# Antibody Fv design against a Thiotrichaceae PqqD family protein

Target sequence: MVKPTTRSPLKKEDIVLRDIGDETVLYNPQTKAIHVLNKTSSMVWESCDGKHSLEMIEKKIRDKFEVSSAQDVKEDIIESLNKFSELGLINQ

Starting Fv: VH: QVQLVQSGAEVKETGESLNISCKVSGNSSRFNIISWVRQMPGNGLEWMGRIIPNLDVANYRPSFQGHVTISADKSTSTAYLQWRSLKASDTAMYYCAREDGIEIAEGIFLFTIAIWGQGTMVTVSS VL: EIVMTQSPLTLPVTPGAPASISCRSSQSLVILGGYIQLDWYLQKPGQSPQLLIYLVSNRASGVPDRFSGSGSGTDFTLKISRVEAEDVGVYYCMQDLPNSDFGQGTRLEIK

Backbone model:
């Protein structure tokens, strides 16, 4: 659940990010779990620096991918952030 | 078919160095996680550590930290277990094993030790 | 370190009879969305270990359905519904987070 205190999501310090072939992956050493990111999730992750609000992330994605107004960009971002939170990849 | 082929048996003396290898053939895994497991004569299995070459990550059971080094050569799909100075208590069978990914949700993987090499017997005498 | 304790350590079984092996962890193994990285291995005489069961209850490829795993929290069980001669060997449970810890092993013997 995205709350006001998580308006600018922040990566946990010990999460490893690597490119493997043409895929981007996150590794959580505490859970030994690997998350393979799609293009949208990758951009959301890059923006989890504590300085980007949900709206700022949305604008970056819209600008990068030339997505029309649809609507689903914000939902995709929220879904990615919820997954990151559930997987213990960002600070709560 | 994935196979892990380990280097041959070794007979050594205390204080000598040793490097044993584990070559993965038929590799289709995108993560190539290799664990090393020790089995002392007449005893059970003891995990020593693992390497995830594509992530530049290795971790060790604390009791082996500093005594052994686990490394890999991505270009040859080979993992290594190395000692700088062998002890008599290093006499054991050593297995390498590849961990296979289990996709628990779209894009999310857990890993389990699945495919084992044939083992390398190391005998260390004083 | 998580201590994995198996019981019994030696299990003589009449051919065709059921067998049950217990594995207890020193702390809960529940992680990530309720998943438990508890696996079972068989080492037949003179062979490398082989994976039997992963994530508590999933049979590895090629493992007969007479093998089943169950459990939660700290208590786990491997069952063999009808023991066959080829099942002889040492059975290990293992927890896999983030360091792997094996139980001490259960030697299954035909009597």

The site spanned strand residues between Val16 and Val36, the loop at Pro29 to Thr31, and helical Glu86 and Leu87. Antibody residues, numbered sequentially along each chain, are labelled heavy-chain or light-chain; all others belong to the target.

Every structure and binding outcome here was computed, not measured. Each step edited the reference, the best design up to then.

## Step 1

The heavy chain received valine in place of Arg30, tyrosine in place of Phe31 and tyrosine in place of Ile108. Arg30 had paired with Glu23, Phe31 had touched Ile20, Val25 and Ile34, and Ile108 had met His35 and Leu87.

Predicted engagement remained steady, and the reference stayed. The salt bridge and Val25 contact disappeared, while heavy-chain Tyr108 added Ala33, so gains may have offset losses.

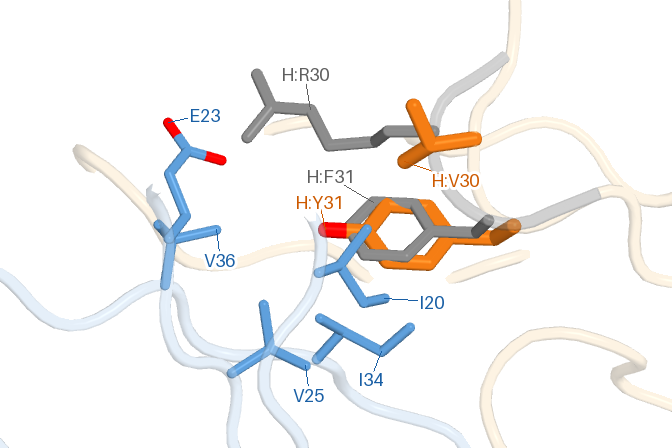
Heavy-chain Phe31 to tyrosine and Arg30 to valine near Ile20, Glu23 and Val25, with old side chains gray, new ones orange and target residues blue. Only one of the repeated predictions is pictured each time, with dashes for its possible hydrogen bonds; the discussion ignores those that don't recur across predictions.

## Step 2

Proline went in place of heavy-chain Leu55, which had rested on Arg18 and Tyr27, and methionine in place of heavy-chain Gly107. Their backbones had hydrogen-bonded to Arg18 and Val36, respectively.

The variant was predicted to grip far more loosely than the reference, and no reliable pose emerged. Proline restricts the backbone and methionine adds bulk, so either could have disturbed those bonds.

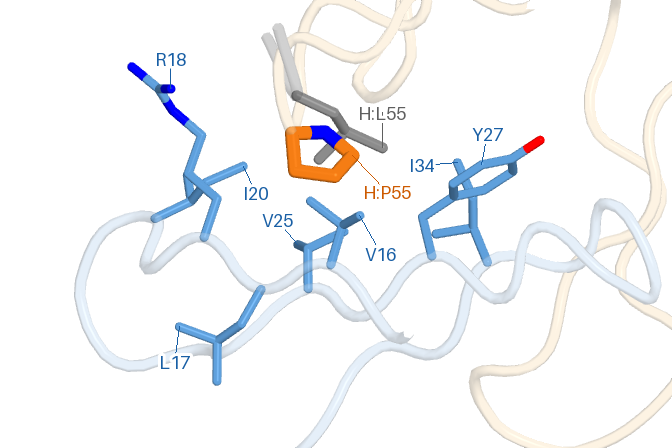
Heavy-chain Leu55 to proline near Arg18, Ile20 and Tyr27.

## Step 3

The edits were methionine in place of heavy-chain Gly107, and aspartate in place of both heavy-chain Leu110 and light-chain Leu97. The leucines had contacted Ala33 and Thr31, respectively.

Against the reference, the variant ranked far lower for predicted binding, with its placement uncertain. Burying carboxylates where leucines sat is probably costly, though the glycine edit could also have been responsible.

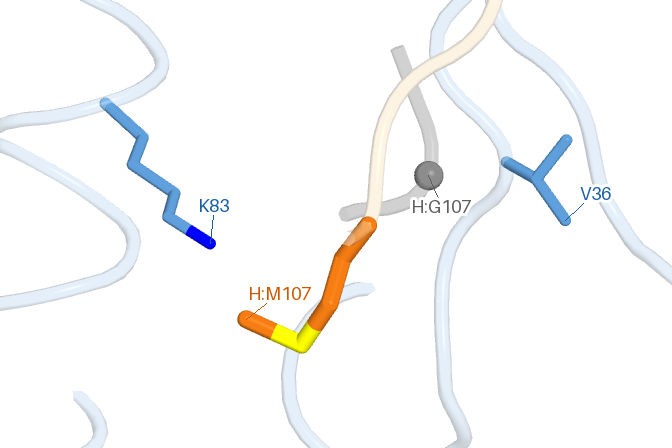
Heavy-chain Gly107 to methionine near Val36 and Lys83, laid onto the reference pose.

## Step 4

This step put asparagine in place of heavy-chain Val57, tyrosine in place of heavy-chain Glu99 and asparagine in place of light-chain Asp96. The valine had touched Val16 and Tyr27; both acids had formed salt bridges with Lys32.

The predicted advantage went heavily to the reference, and the variant could not be placed confidently. Removing both acids plausibly left Lys32 facing heavy-chain Arg50 with their repulsion unbalanced.

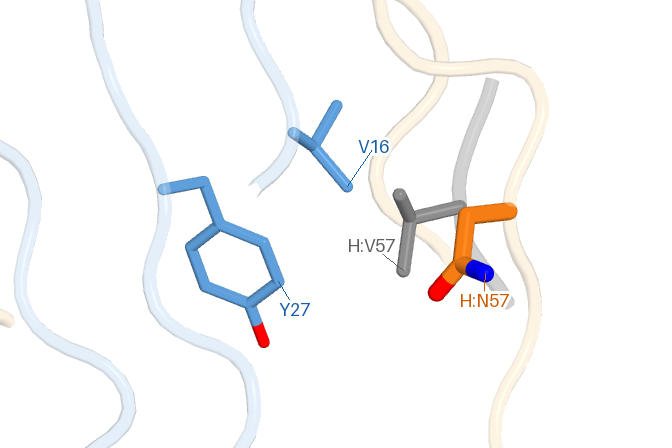
Heavy-chain Val57 to asparagine near Val16 and Tyr27, laid onto the reference pose.

## Step 5

Tyrosine was tried in place of heavy-chain Phe31, on the Ile20, Val25 and Ile34 patch, with glutamine in place of light-chain Ile31, which had grazed Thr31.

The pair was neutral for predicted binding and was not kept. The tyrosine again held both isoleucines but missed Val25, and the glutamine only brushed Thr31. An aromatic ring appeared to preserve most of the useful packing.

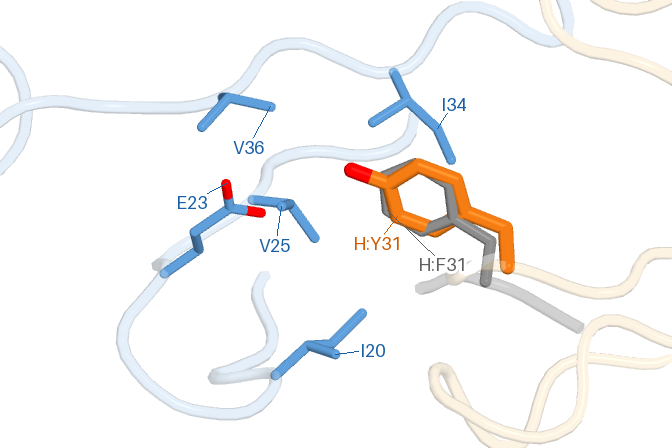
Heavy-chain Phe31 to tyrosine near Ile20, Val25 and Ile34.

## Step 6

The edits were lysine in place of heavy-chain Glu99, glutamate in place of heavy-chain Leu110 and histidine in place of light-chain Leu97. The originals had contacted Lys32, Ala33 and Thr31, respectively.

Predicted affinity fell sharply relative to the reference, and no dependable pose was found. A positive charge facing Lys32 and an acid against nonpolar Ala33 were both plausible causes.

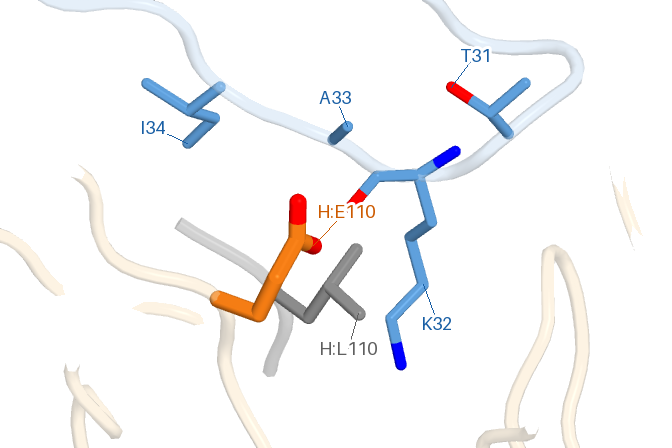
Heavy-chain Leu110 to glutamate near Lys32 and Ala33, laid onto the reference pose.

## Step 7

Asparagine went in place of heavy-chain Asp56, valine in place of heavy-chain Phe109 and histidine in place of light-chain Asp96. Asp56 had skimmed Arg18, and Asp96 had paired with Lys32. Phe109 had covered Val36 while bonding backbone to backbone with Ile34.

Predicted engagement faded. The valine kept the backbone bond but lost Val36, the histidine hydrogen-bonded to Lys32, and the asparagine had no lasting contact. Reduced packing or lost charge could explain the decline.

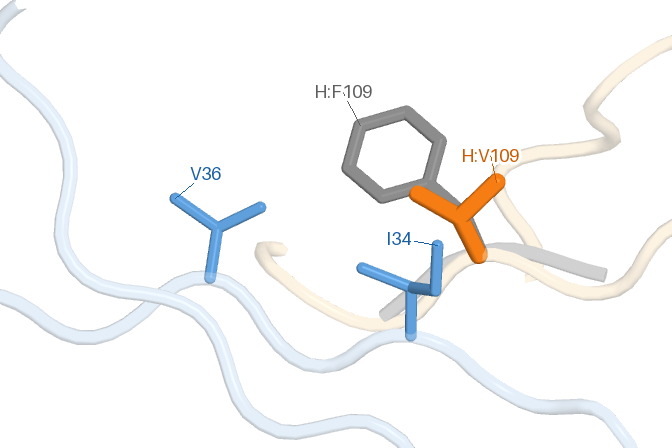
Heavy-chain Phe109 to valine near Ile34 and Val36.

## Step 8

This step put threonine in place of heavy-chain Glu99, tyrosine in place of heavy-chain Phe109 and glutamine in place of light-chain Leu97. These had engaged Lys32, the Ile34 and Val36 pair, and Thr31, respectively.

The modelled grip was far looser than the reference's. The tyrosine preserved phenylalanine's contacts and the glutamine added a hydrogen bond to Thr31's backbone, but the threonine left Lys32. That missing salt bridge was the likeliest cause.

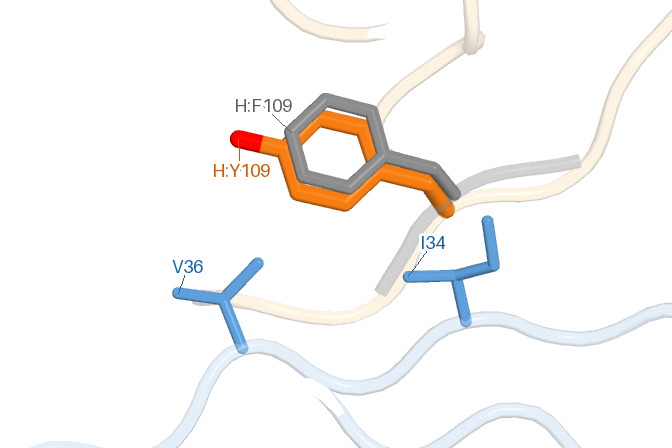
Heavy-chain Phe109 to tyrosine near Ile34 and Val36.

## Step 9

Valine went in place of heavy-chain Glu106, which had no stable contact. The light chain received serine in place of Asp96, a partner of Lys32, and valine in place of Leu97, beside Thr31.

The variant ranked about equally for predicted binding, leaving the reference unchanged. Light-chain Val97 kept Thr31, heavy-chain Val106 grazed Lys83, and the serine hydrogen-bonded to Lys32. This salt bridge seemed replaceable, at least with heavy-chain Glu99 present.

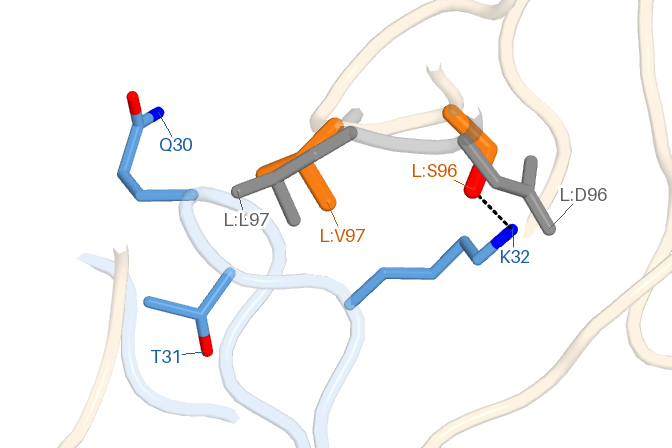
Light-chain Leu97 to valine and Asp96 to serine near Gln30, Thr31 and Lys32.

## Step 10

The edits were alanine in place of heavy-chain Leu55, glutamate in place of heavy-chain Gly107 and arginine in place of light-chain Leu32. The originals had met Arg18 and Tyr27, Val36, and Leu87, respectively.

The prediction strongly favored the reference, and the variant's pose was unresolved. Alanine offers little packing surface, and the other edits brought charges beside hydrophobic residues; any could have contributed.

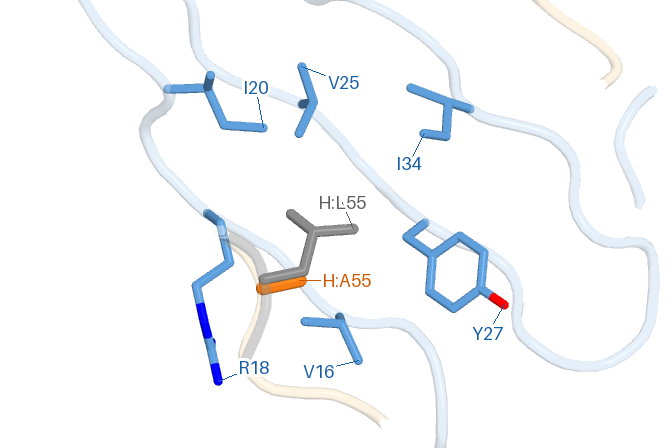
Heavy-chain Leu55 to alanine near Arg18, Ile20 and Tyr27.

## Step 11

The heavy chain received leucine in place of Val57, which had touched Val16 and Tyr27, and threonine in place of Phe109, which had covered Val36.

Together they hindered predicted binding. The leucine kept both contacts, whereas the threonine retained only the backbone bond to Ile34. As in step 7, a short side chain probably left too little packing there.

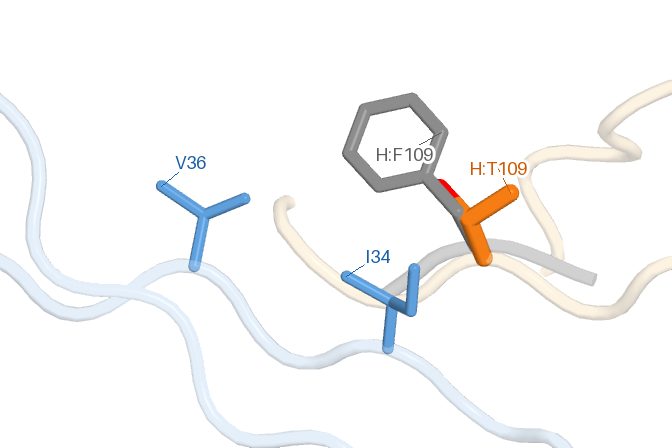
Heavy-chain Phe109 to threonine near Ile34 and Val36.

## Step 12

Valine went in place of three residues: heavy-chain Leu55, against Arg18 and Tyr27; heavy-chain Phe109, against Val36; and light-chain Ile31, at the edge of Thr31.

Predicted affinity was lowered. Heavy-chain Val55 kept its contacts and added Val16, but the other valines lost theirs with Val36 and Thr31, and heavy-chain Phe31 lost Val25. Shortening heavy-chain residue 109 was again the main suspect.

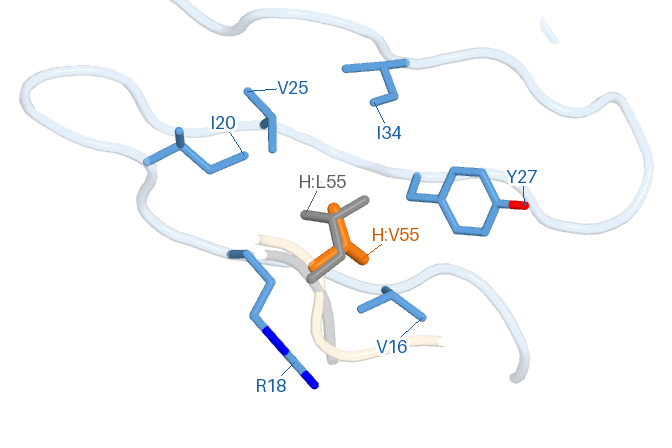
Heavy-chain Leu55 to valine near Val16, Arg18 and Tyr27.

## Step 13

The heavy chain received histidine in place of Arg30, the partner of Glu23, and asparagine in place of Leu55, which had lain on Arg18 and Tyr27.

Predicted engagement faded drastically, leaving no trustworthy pose. Since step 1 had tolerated losing the arginine, the polar asparagine was the likelier problem, sitting where leucine or valine had supplied hydrophobic packing.

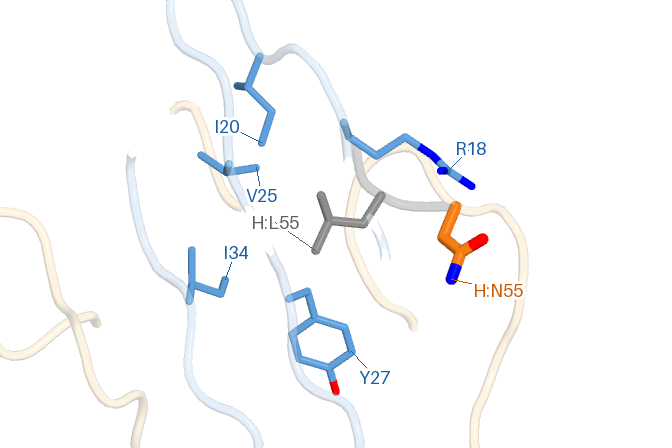
Heavy-chain Leu55 to asparagine near Arg18 and Tyr27, laid onto the reference pose.

## Step 14

Leucine went in place of heavy-chain Phe109, over Val36. The light chain received tyrosine in place of Gly33, which had no persistent contact, and alanine in place of Gln37, which had brushed Thr31 and Lys32.

The variant was predicted to grip more tightly and became the reference, carrying all three edits forward. The leucine packed on Ile34 instead of Val36, and the alanine stayed clear of the target. The tyrosine reached Glu86 and Leu87, new helix coverage that plausibly drove the gain, though it was never tested alone.

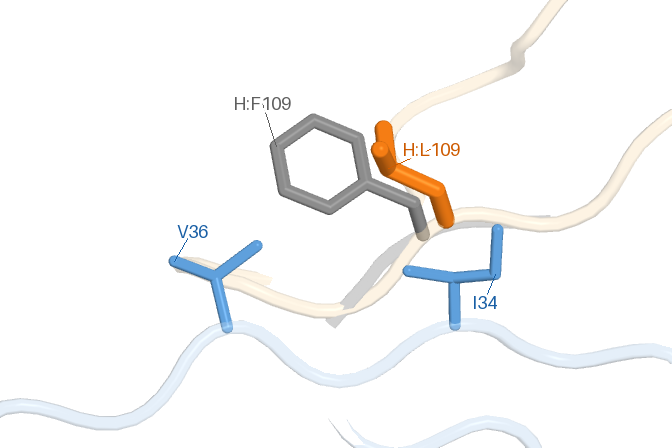
Heavy-chain Phe109 to leucine near Ile34 and Val36.

## Step 15

Phenylalanine went in place of both heavy-chain Leu109, against Ile34, and light-chain Leu32, against Leu87.

This variant ranked higher for predicted binding and became the reference. Heavy-chain Phe109 regained Val36. Light-chain Phe32 spread across Thr31, Ala33, His35 and Leu87, and light-chain Tyr33 gained a hydrogen bond to Glu86. The broad ring probably filled space between strand and helix, although either edit could have helped.

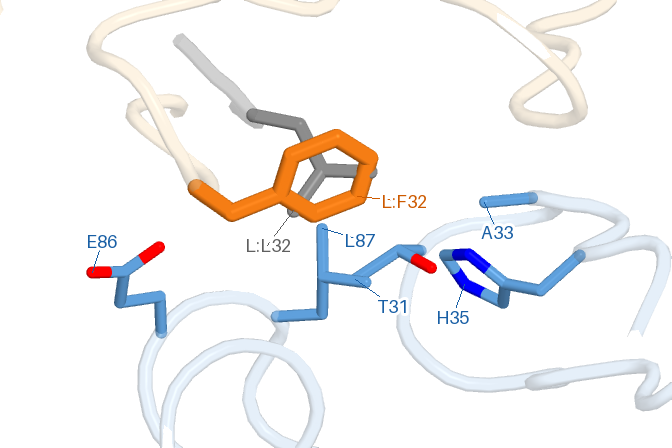
Light-chain Leu32 to phenylalanine near Thr31, Ala33, His35 and Leu87.

## Step 16

The heavy chain received lysine in place of Arg30, opposite Glu23, and isoleucine in place of Val57, against Val16 and Tyr27.

The predicted result was a tie, so the reference stood. Both replacements kept their contacts, though heavy-chain Leu55 lost Tyr27. Conserving charge and hydrophobic character apparently sufficed.

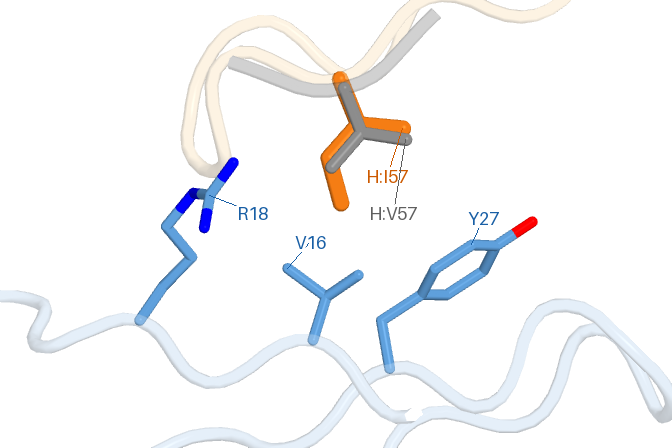
Heavy-chain Val57 to isoleucine near Val16, Arg18 and Tyr27.

## Step 17

Glutamine went in place of heavy-chain Ile108, beside Leu87, and isoleucine in place of heavy-chain Phe109, over Val36.

The edits were neutral for predicted binding and were not adopted. The glutamine kept Leu87 and hydrogen-bonded to His35, while light-chain Tyr33 lost its bond to Glu86. The isoleucine packed on Ile34, suggesting that it supplied bulk that valine and threonine had lacked.

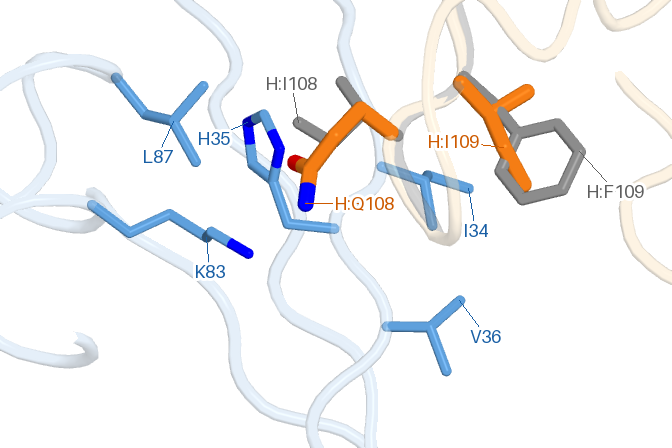
Heavy-chain Phe109 to isoleucine and Ile108 to glutamine near Ile34, His35, Val36 and Leu87.

## Step 18

The edits were lysine in place of heavy-chain Arg30, threonine in place of heavy-chain Asn54 and alanine in place of light-chain Val56. Arg30 had paired with Glu23, Asn54 had grazed Ile20, and Val56 had made no regular contact.

Predicted affinity was essentially unchanged, and the reference remained. The salt bridge survived and the other two positions stayed peripheral, which likely explained the small effect.

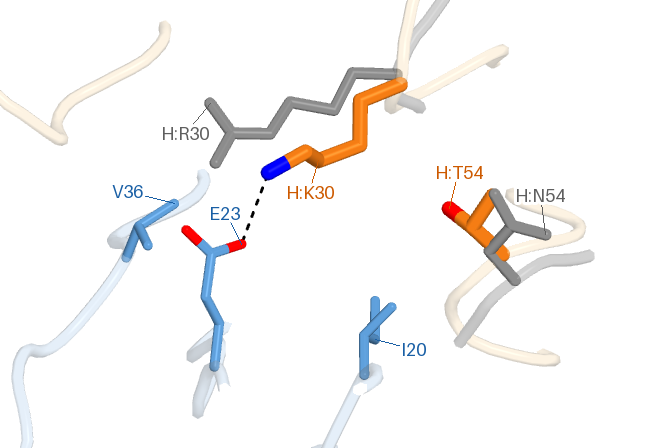
Heavy-chain Arg30 to lysine and Asn54 to threonine near Ile20 and Glu23.

## The final design

The best design came from step 15, with a confidently modelled interface and far better predicted binding than the start. It differed only at light-chain Phe32, Tyr33 and Ala37.

Final Fv: VH: QVQLVQSGAEVKETGESLNISCKVSGNSSRFNIISWVRQMPGNGLEWMGRIIPNLDVANYRPSFQGHVTISADKSTSTAYLQWRSLKASDTAMYYCAREDGIEIAEGIFLFTIAIWGQGTMVTVSS VL: EIVMTQSPLTLPVTPGAPASISCRSSQSLVIFYGYIALDWYLQKPGQSPQLLIYLVSNRASGVPDRFSGSGSGTDFTLKISRVEAEDVGVYYCMQDLPNSDFGQGTRLEIK

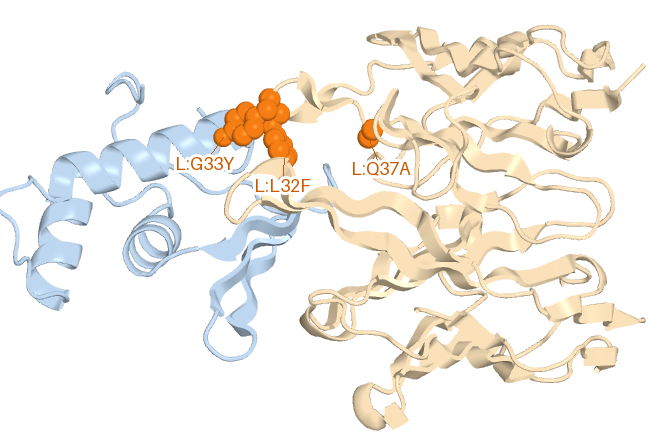
The final complex, with the target pale blue, the binder pale orange and side chains differing from the start as orange spheres.

## What the target wanted

The predictions favored a heavy-chain loop paired with the target strand, through backbone bonds from Gly107 to Val36 and from residue 109 to Ile34. Position 109 suited a sizeable hydrophobe: phenylalanine, leucine or isoleucine. Elsewhere on the heavy chain, they favored an aromatic at 31, aliphatic side chains at 55, 57 and 110, and Glu99 facing Lys32. Aromatics at light-chain 32 and 33 extended the interface over His35, Glu86 and Leu87. Heavy-chain 30 and 108 were more permissive.

The heavy-chain edits to avoid, judging from combined edits only, were replacing Glu99 or Gly107, acids at 110, valine or threonine at 109, and proline, alanine or asparagine at 55.